Recognizing a mixed polar and nonpolar site on a putative endonuclease domain

A surface that mixes hydrocarbon with charge poses a double problem: a binder must exclude water from the nonpolar side chains while leaving the charged ones either solvated or paired. The putative restriction endonuclease domain-containing protein from Thermoleophilia presented such a site where a helix met neighboring strands and loops, and a 65-residue minibinder was varied against it. All structures here were modeled, and every verdict on binding was a prediction drawn from them, not a measurement.

Target sequence: MTAMPVVERMTAEEFLARPYDPRERSAELIGGVIVIDNPLLEHQLVCSEILHELVGWTRTENNRGLATMPIDVLIGEHDVYGPDILWYSAQRAPGRNDPPPYDVPDLAVEVRSPSTWRHDIGAKKSGYERRGLPELWLVDTAADVVLAFRRSKPEASDFDVALELARGDTLTSPLLPGFAIALDALFGE

Starting binder: ETYLEKISEEKGITLEELLDMMSDYFGGFDDEFEDEILNGEYSDKQLKLYLKFVFRYMEKKEKKK

Backbone model:
């Protein structure tokens, strides 16, 4: 067995300066380690449904902000995340032509993928929480549950509200008045 | 006594059985993840969150039988 090199923590600056590689479907920097996700169809269908409903919601009235697929979110010196779905309020949305990296959104959504899920519910949840993310949805397609973590107030130091939603429930948010996704529809039969 | 040992005792299963359930849920452990779990790198709060998902998953699997 050859000796394994000492793992050095990559900085966000180093990560963002990497040459483009079209073979990388998505990559994140989590605690200085590059994590690559290769999501399967179920993950992509759930993401597509959530994004479709959220984009639709943003278009029914003015000033409902911006919902998008993954972009590079700067979390810290050793952390750049790409949440599956992001939403920014109108007041905080980046300009269409702003270069990466981007500030933490107002809502981030992480949908279970086997290769990355332990990070989503572990280090990434902690990273979002420290960075001041107002609301996080952890969508578990294996268990058919959604955990919604929220700050009760902007100045709360952590996610002091946690909701567990399952089949038969409807996912809503105080950040998204009138938005609703039935979880039976989201998880399928 | 570790948190996982306490939970396995409360559930009436061995620690090995609990770890097998976690491994099933996470799609297998790589050596780093297993080491972090066994060597106390995760707080009790974090392990509680992991186990919430694991037990919900196991409940769903039992119902489909």
């Amino acid at each position: 067995m050859t000796a394994m090199p000492v793992v050095e923590r990559m900085t966000a600056e180093e990560f963002l300066a990497r040459p483009y590689d079209p073979r990388e479907r998505s990559a994140e920097l989590i605690g200085g380690v590059i994590v690559i996700d290769n999501p399967l169809l179920e993950h992509q269908l759930v993401c597509s449904e959530i994004l479709h409903e959220l984009v639709g919601w943003t278009r029914t009235e003015n000033n409902r902000g911006l919902a998008t697929m993954p972009i590079d979110v700067l979390i810290g010196e050793h952390d750049v995340y790409g949440p599956d779905i992001l939403w920014y309020s109108a007041q905080r949305a980046p300009g269409r032509n702003d270069p990466p990296p981007y500030d933490v959104p107002d809502l981030a959504v992480e949908v279970r993928s086997p290769s990355t899920w332990r990070h989503d519910i572990g280090a990434k949840k902690s990273g979002y929480e420290r960075r001041g993310l107002p609301e996080l949805w952890l969508v578990d397609t294996a268990a058919d549950v959604v955990l919604a973590f929220r700050r009760s107030k902007p100045e709360a130091s952590d996610f002091d509200v946690a909701l567990e939603l399952a089949r038969g429930d409807t996912l809503t948010s105080p950040l998204l008045p009138g938005f609703a996704i039935a979880l039976d529809a989201l998880f399928g039969e | 006594e570790t948190y996982l040992e306490k939970i396995s005792e409360e559930k009436g299963i061995t620690l090995e059985e609990l770890l097998d359930m976690m491994s099933d849920y996470f799609g297998g452990f790589d050596d780093e993840f297993e080491d972090e779990i066994l060597n106390g790198e995760y707080s009790d709060k974090q392990l509680k969150l992991y186990l919430k998902f694991v037990f919900r998953y196991m409940e769903k699997k039992e119902k489909k039988k």

At the start, Tyr25 in the binder's second helix hydrogen-bonded to the target's Arg112, Trp117 and Asp140. The binder's Phe26, Asp30 and Phe33 gathered around target Arg118. Its fourth helix laid Phe53 against target Trp117, Ile121, Leu138, Asp140, Val145 and Leu147. Below, residues numbered up to 65 belong to the binder and those above 100 to the target. Each variant was compared with the parent sequence, the best design up to that point.

For Q46Y with F53R, predicted binding went far down. Gln46 had hydrogen-bonded to the backbone of Ile121, and Phe53 had covered a largely nonpolar patch. Burying arginine's charge there would probably be costly, but the variant could not be placed reliably, so neither change could be singled out.

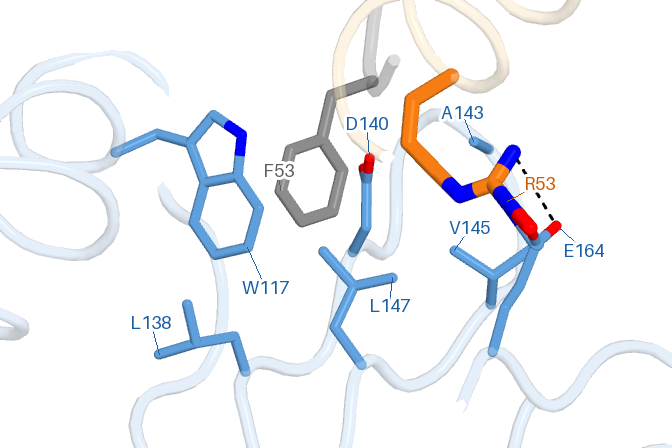
F53R beside target Trp117, Leu138, Asp140, Val145 and Leu147, with the old side chain in gray, the new one in orange and target residues in blue. Dashes in these pictures mark polar contacts in a single prediction; some don't hold up in repeat predictions, and the text doesn't count them.

With K45E, L47N, L49T and Y50A, the modeled complex seemed more tightly bound. Glu45 brushed Lys125, a more suitable neighbor for an acid than for lysine, while position 47 stayed clear of the target. Thr49 kept the leucine's contact with Phe149 and traded Lys125 for Ile121. Ala50 still met Ile121 but lacked the tyrosine's hydrogen bond to the Arg118 backbone, which Tyr42 now supplied. Gln46 shifted its bond to the Gly122 backbone, and Lys52 lost its salt bridge to Glu164. Smaller side chains may have let the helix settle differently. All four changes passed into the new parent sequence.

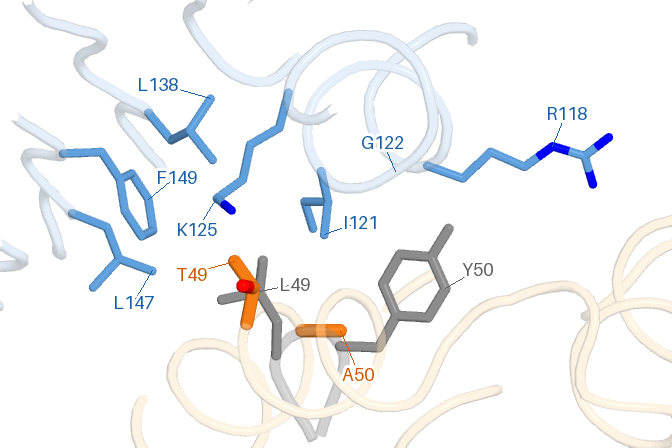
L49T and Y50A near target Arg118, Ile121, Lys125 and Phe149.

According to the structural model, F33Y, Q46S, F53W and R56Y greatly decreased binding. No trustworthy arrangement emerged to show why. In the parent sequence, Phe33 had rested on Arg118, Gln46 had bonded to Gly122 and Ser126, and Arg56 had paired with Glu164. Tyrosine could not replace that charge, and tryptophan may have been too bulky for the space Phe53 occupied.

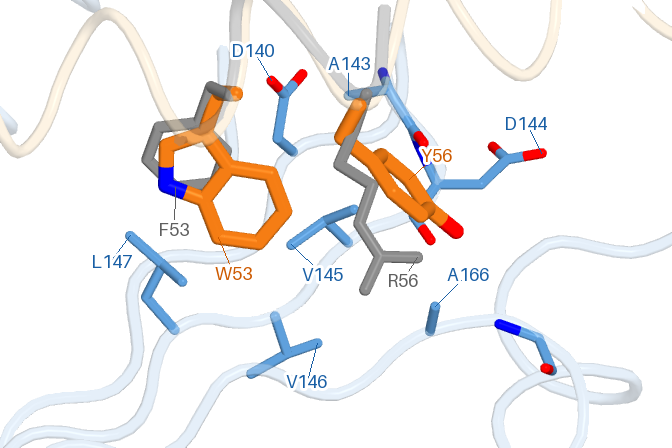
F53W and R56Y near target Asp140, Val145 and Leu147, with the variant laid onto the earlier design's pose.

E1R, Y42N, E45K and T49L rendered the binder less sticky in the prediction. Position 1 stayed away from the target. Asn42 lost the tyrosine's contacts with Arg118 and Gly122, and Lys45 no longer reached Lys125, although Leu49 did. Lys60 gained a hydrogen bond to the Thr141 backbone, but Gln46 lost its bonds and Tyr25 its side-chain bond to Arg112. The net loss of polar contacts plausibly outweighed the extra packing.

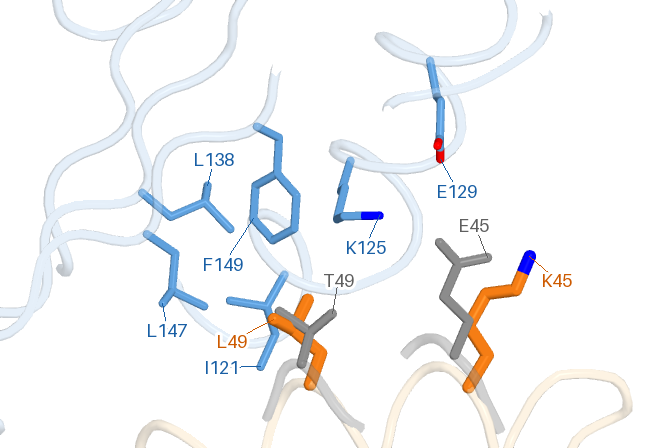
T49L and E45K near target Ile121, Lys125, Glu129 and Phe149.

For Y42R with S43A, predicted binding went up. Arg42, in the loop before the fourth helix, left the tyrosine's place by Arg118 and Gly122 and hydrogen-bonded to Ser126. Position 43 touched the target in neither form. Lys60 gained the bond to the Thr141 backbone and Glu45 now formed a salt bridge with Lys125, while Gln46 lost its hydrogen bonds and Ala50 eased away from Ile121. The gain may have reflected a better seating of the whole helix. This variant became the parent sequence.

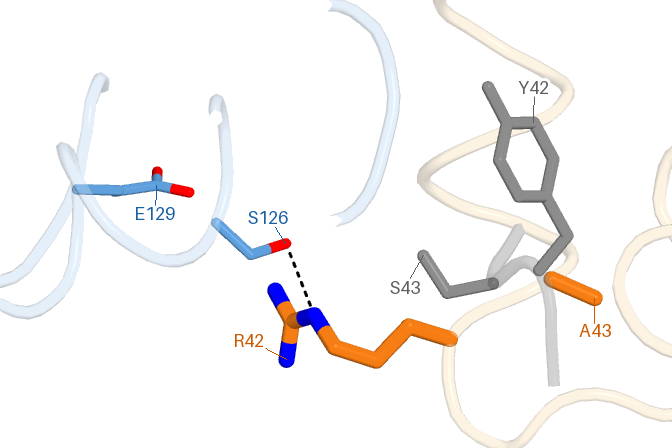
Y42R and S43A near target Ser126 and Glu129, with the old binder laid onto the new pose.

With F26H, F33G, R42Q and Y57R, the complex seemed far more loosely bound in the calculation, and its geometry was too uncertain to interpret. Phe26 had lain against Arg118 and Ile121, Phe33 against Arg118, and Tyr57 against Ala142 and Ala143. Losing so much nonpolar surface, along with the arginine that reached Ser126, was a likely cause. Glycine may also have destabilized the third helix.

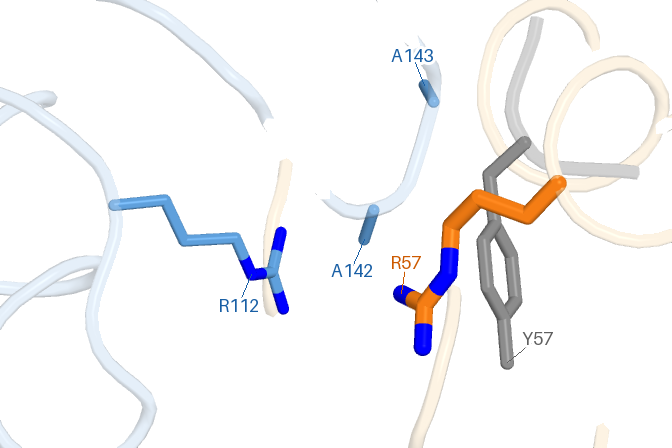
Y57R near target Arg112, Ala142 and Ala143.

The structural model indicated that Y25H, F26A, F33W and F53H sharply decreased binding. His25 kept the bond to Asp140 and its backbone bond to Arg112, but lost the tyrosine's other interactions. Ala26 and Trp33 made only glancing contact. His53 gained a hydrogen bond to Asp140 while withdrawing from Trp117, Ile121 and Leu138, and the links from Arg42 and Glu45 disappeared. A new polar bond was apparently poor compensation for so much lost packing.

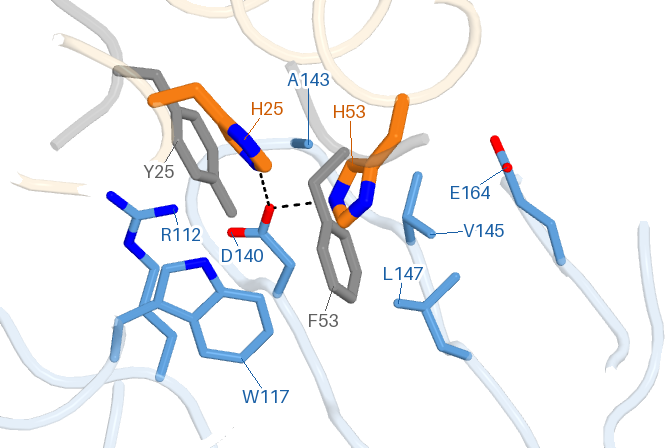
F53H and Y25H near target Arg112, Trp117, Asp140, Val145 and Leu147.

Y25M and F33H made the binder much less sticky toward the target, as modeled. His33 lay against Arg118 as phenylalanine had. Met25 kept only the backbone bond to Arg112, having neither the ring nor the hydroxyl with which tyrosine engaged Arg112, Trp117 and Asp140. Phe26 picked up contact with Trp117, and Lys60 lost its bond to Ala142. The contacts pointed toward position 25, though that change was not tested alone.

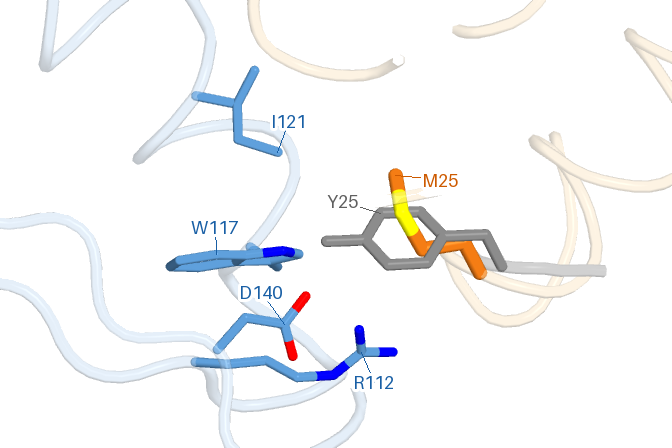
Y25M near target Arg112, Trp117, Ile121 and Asp140.

For E45D, K52R, Y57D and K60R, predicted binding stayed about level. Asp45 preserved both the salt bridge with Lys125 and the proximity to the like-charged Glu129. Arg52 stayed against Leu147 and added a salt bridge to Glu164, whereas Asp57 kept contact with Ala143 but not Ala142. Arg60 still paired with Asp144, but lost the Thr141 bond and approached the positive Arg167. Gains and losses may have canceled, and the parent sequence was retained.

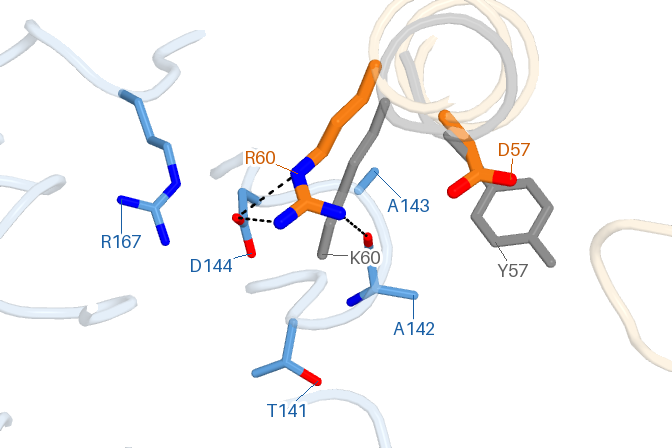
K60R and Y57D near target Thr141, Ala142, Ala143, Asp144 and Arg167.

With E45I, Q46N, K52R and F53L, the predicted complex seemed much looser. Ile45 could not pair with Lys125, Asn46 lost touch with Gly122, and Arg52 left Leu147 while pairing with Glu164. Leu53 reached only Val145 and Leu147. The contacts of Asp30 with Arg118, Arg42 with Ser126 and Thr49 with Phe149 also went, suggesting a broad loosening of the interface.

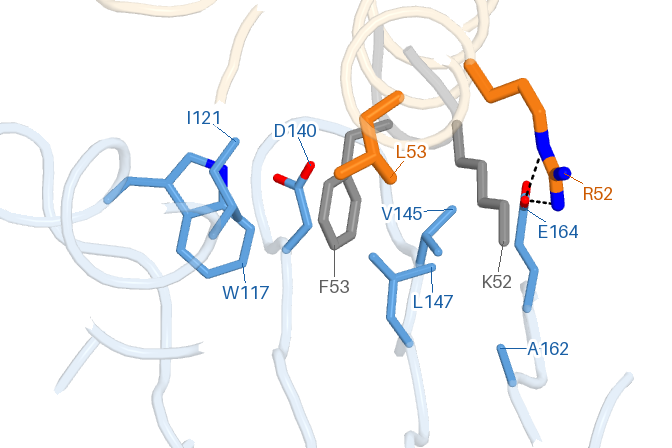
F53L and K52R near target Trp117, Ile121, Val145, Leu147 and Glu164.

In the structural model, Y25W, D30E, R42S and A50L greatly decreased binding. The variant found no dependable position, so explanations remained tentative. Tryptophan lacked the hydroxyl of Tyr25, serine lacked the reach of Arg42, and leucine added bulk where Ala50 had just grazed Ile121. Glu30 at least conserved the charge that had paired with Arg118.

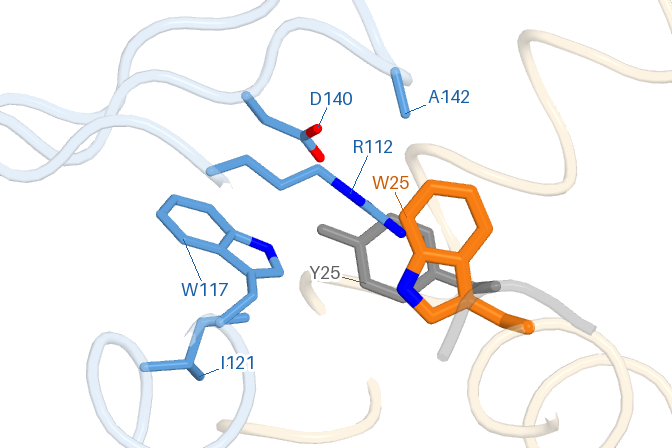
Y25W near target Arg112, Trp117 and Asp140, with the variant laid onto the earlier design's pose.

E36D and K52I left the binder about as sticky as before in the prediction. Position 36, in the third helix, stayed off the target. Ile52 lay against Leu147, as lysine had, and also touched Glu164. Since Lys52 formed no salt bridge in the parent sequence, its hydrocarbon stem may have been all that this contact needed. Neither change was carried forward.

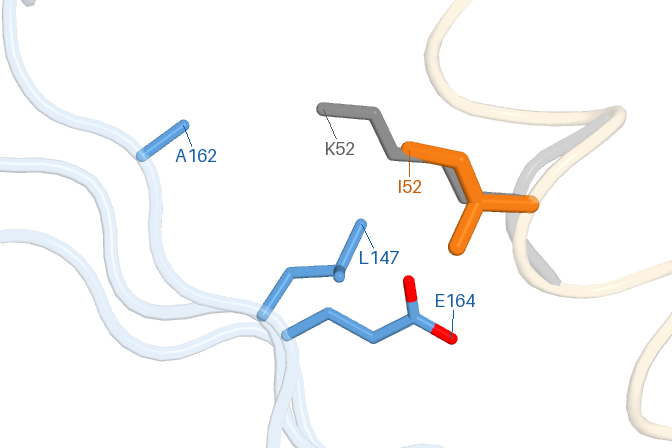
K52I near target Leu147, Ala162 and Glu164.

For E45D with A50G, predicted binding went down. The contacts did not explain this: Asp45 still paired with Lys125, and Gly50 skimmed Ile121 much as alanine had. Because E45D had already appeared in a neutral variant, glycine's weak tendency to form helices was the more plausible cause.

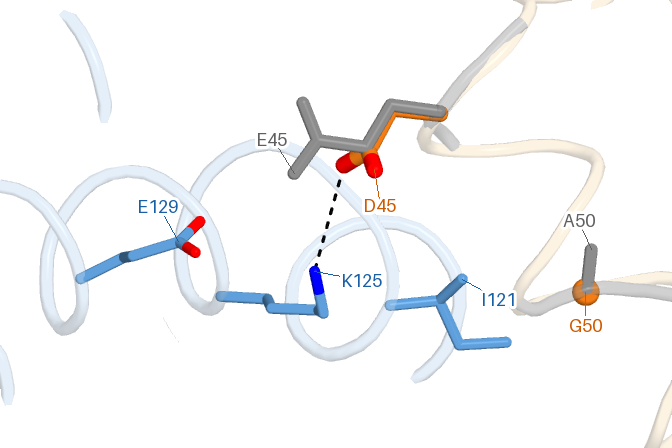
E45D and A50G near target Ile121, Lys125 and Glu129.

With Y25Q and F53L, the modeled complex seemed far more loosely bound. Gln25, although capable of hydrogen bonding through its side chain, retained only the backbone bond to Arg112. Leu53 fell short of Ile121 and Leu138. Contacts from Thr49 to Phe149, Lys52 to Leu147 and Lys60 to Thr141 were lost too, while Phe26 gained Trp117. Polarity at position 25 and hydrophobicity at 53 appeared insufficient without the shapes of the original rings.

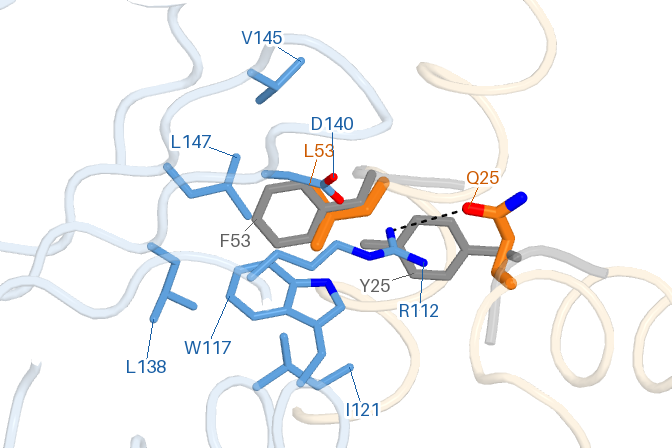
F53L and Y25Q near target Arg112, Trp117, Ile121, Leu138 and Asp140.

According to the model, E36D and Y57E steeply decreased binding. No reliable placement was obtained. E36D had been tolerated earlier, which cast suspicion on putting glutamate where Tyr57 had met Ala142 and Ala143, close to Asp144. Yet aspartate at position 57 had also been tolerated in a different combination, so negative charge alone could not account for the result.

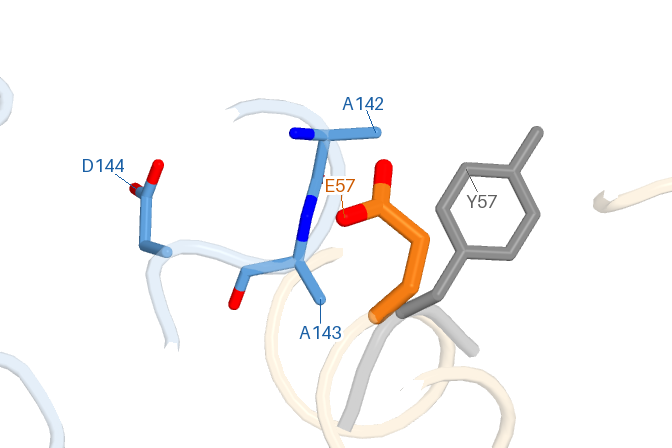
Y57E near target Ala142, Ala143 and Asp144, with the variant laid onto the earlier design's pose.

E36I and F53S rendered the binder far less sticky by prediction. Position 36 again made no lasting contact. Ser53 only skirted Asp140, Ala143, Val145 and Leu147, leaving Trp117, Ile121 and Leu138 untouched. Tyr25 lost its side-chain hold on Arg112 and Asp30 its salt bridge, despite new contacts from Phe26 to Trp117 and Arg56 to Ala166. An underfilled nonpolar patch was the likeliest explanation.

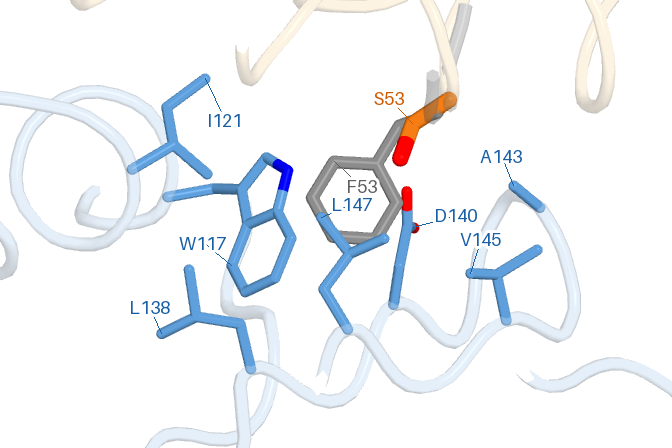
F53S near target Trp117, Ile121, Leu138, Val145 and Leu147.

The best design overall carried Y42R, S43A, K45E, L47N, L49T and Y50A. It was predicted to bind far better than the starting binder, with a confidently modeled interface.

Final binder: ETYLEKISEEKGITLEELLDMMSDYFGGFDDEFEDEILNGERADEQNKTALKFVFRYMEKKEKKK

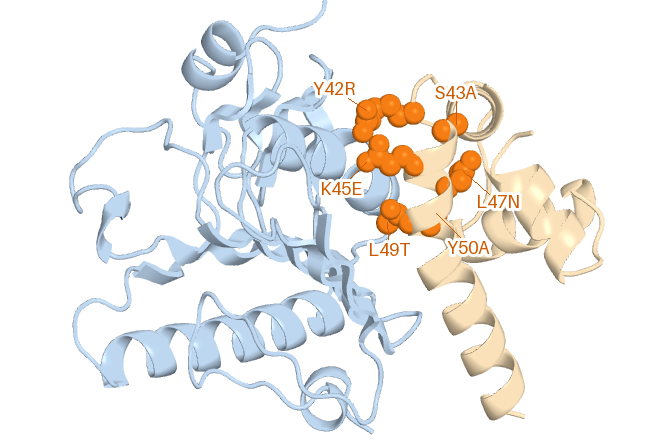
The whole final complex, with the target in pale blue, the binder in pale orange and the side chains that differ from the start as orange spheres.

The predictions favored an interface built on Phe53, covering the target's nonpolar patch from Trp117 and Ile121 to Val145 and Leu147, and on Tyr25, offering both a ring and a hydroxyl to Arg112, Trp117 and Asp140. Every variant that replaced either fared far worse, though always with other changes present. The same caution applied to the apparent preference for Phe26 and Phe33 beside Arg118.

Around this core, the favored design matched charges: Asp30 with Arg118, an acid at 45 with Lys125, Arg56 with Glu164, and a base at 60 with Asp144. It placed arginine at 42 within reach of Ser126 and small side chains, threonine and alanine, at 49 and 50. Position 52 accepted lysine, arginine or isoleucine against Leu147, while tyrosine remained the safest choice at 57. The predictions argued against glycine within the helices and, most consistently, against any smaller, larger or more polar substitute tried for Phe53 or any replacement tried for Tyr25.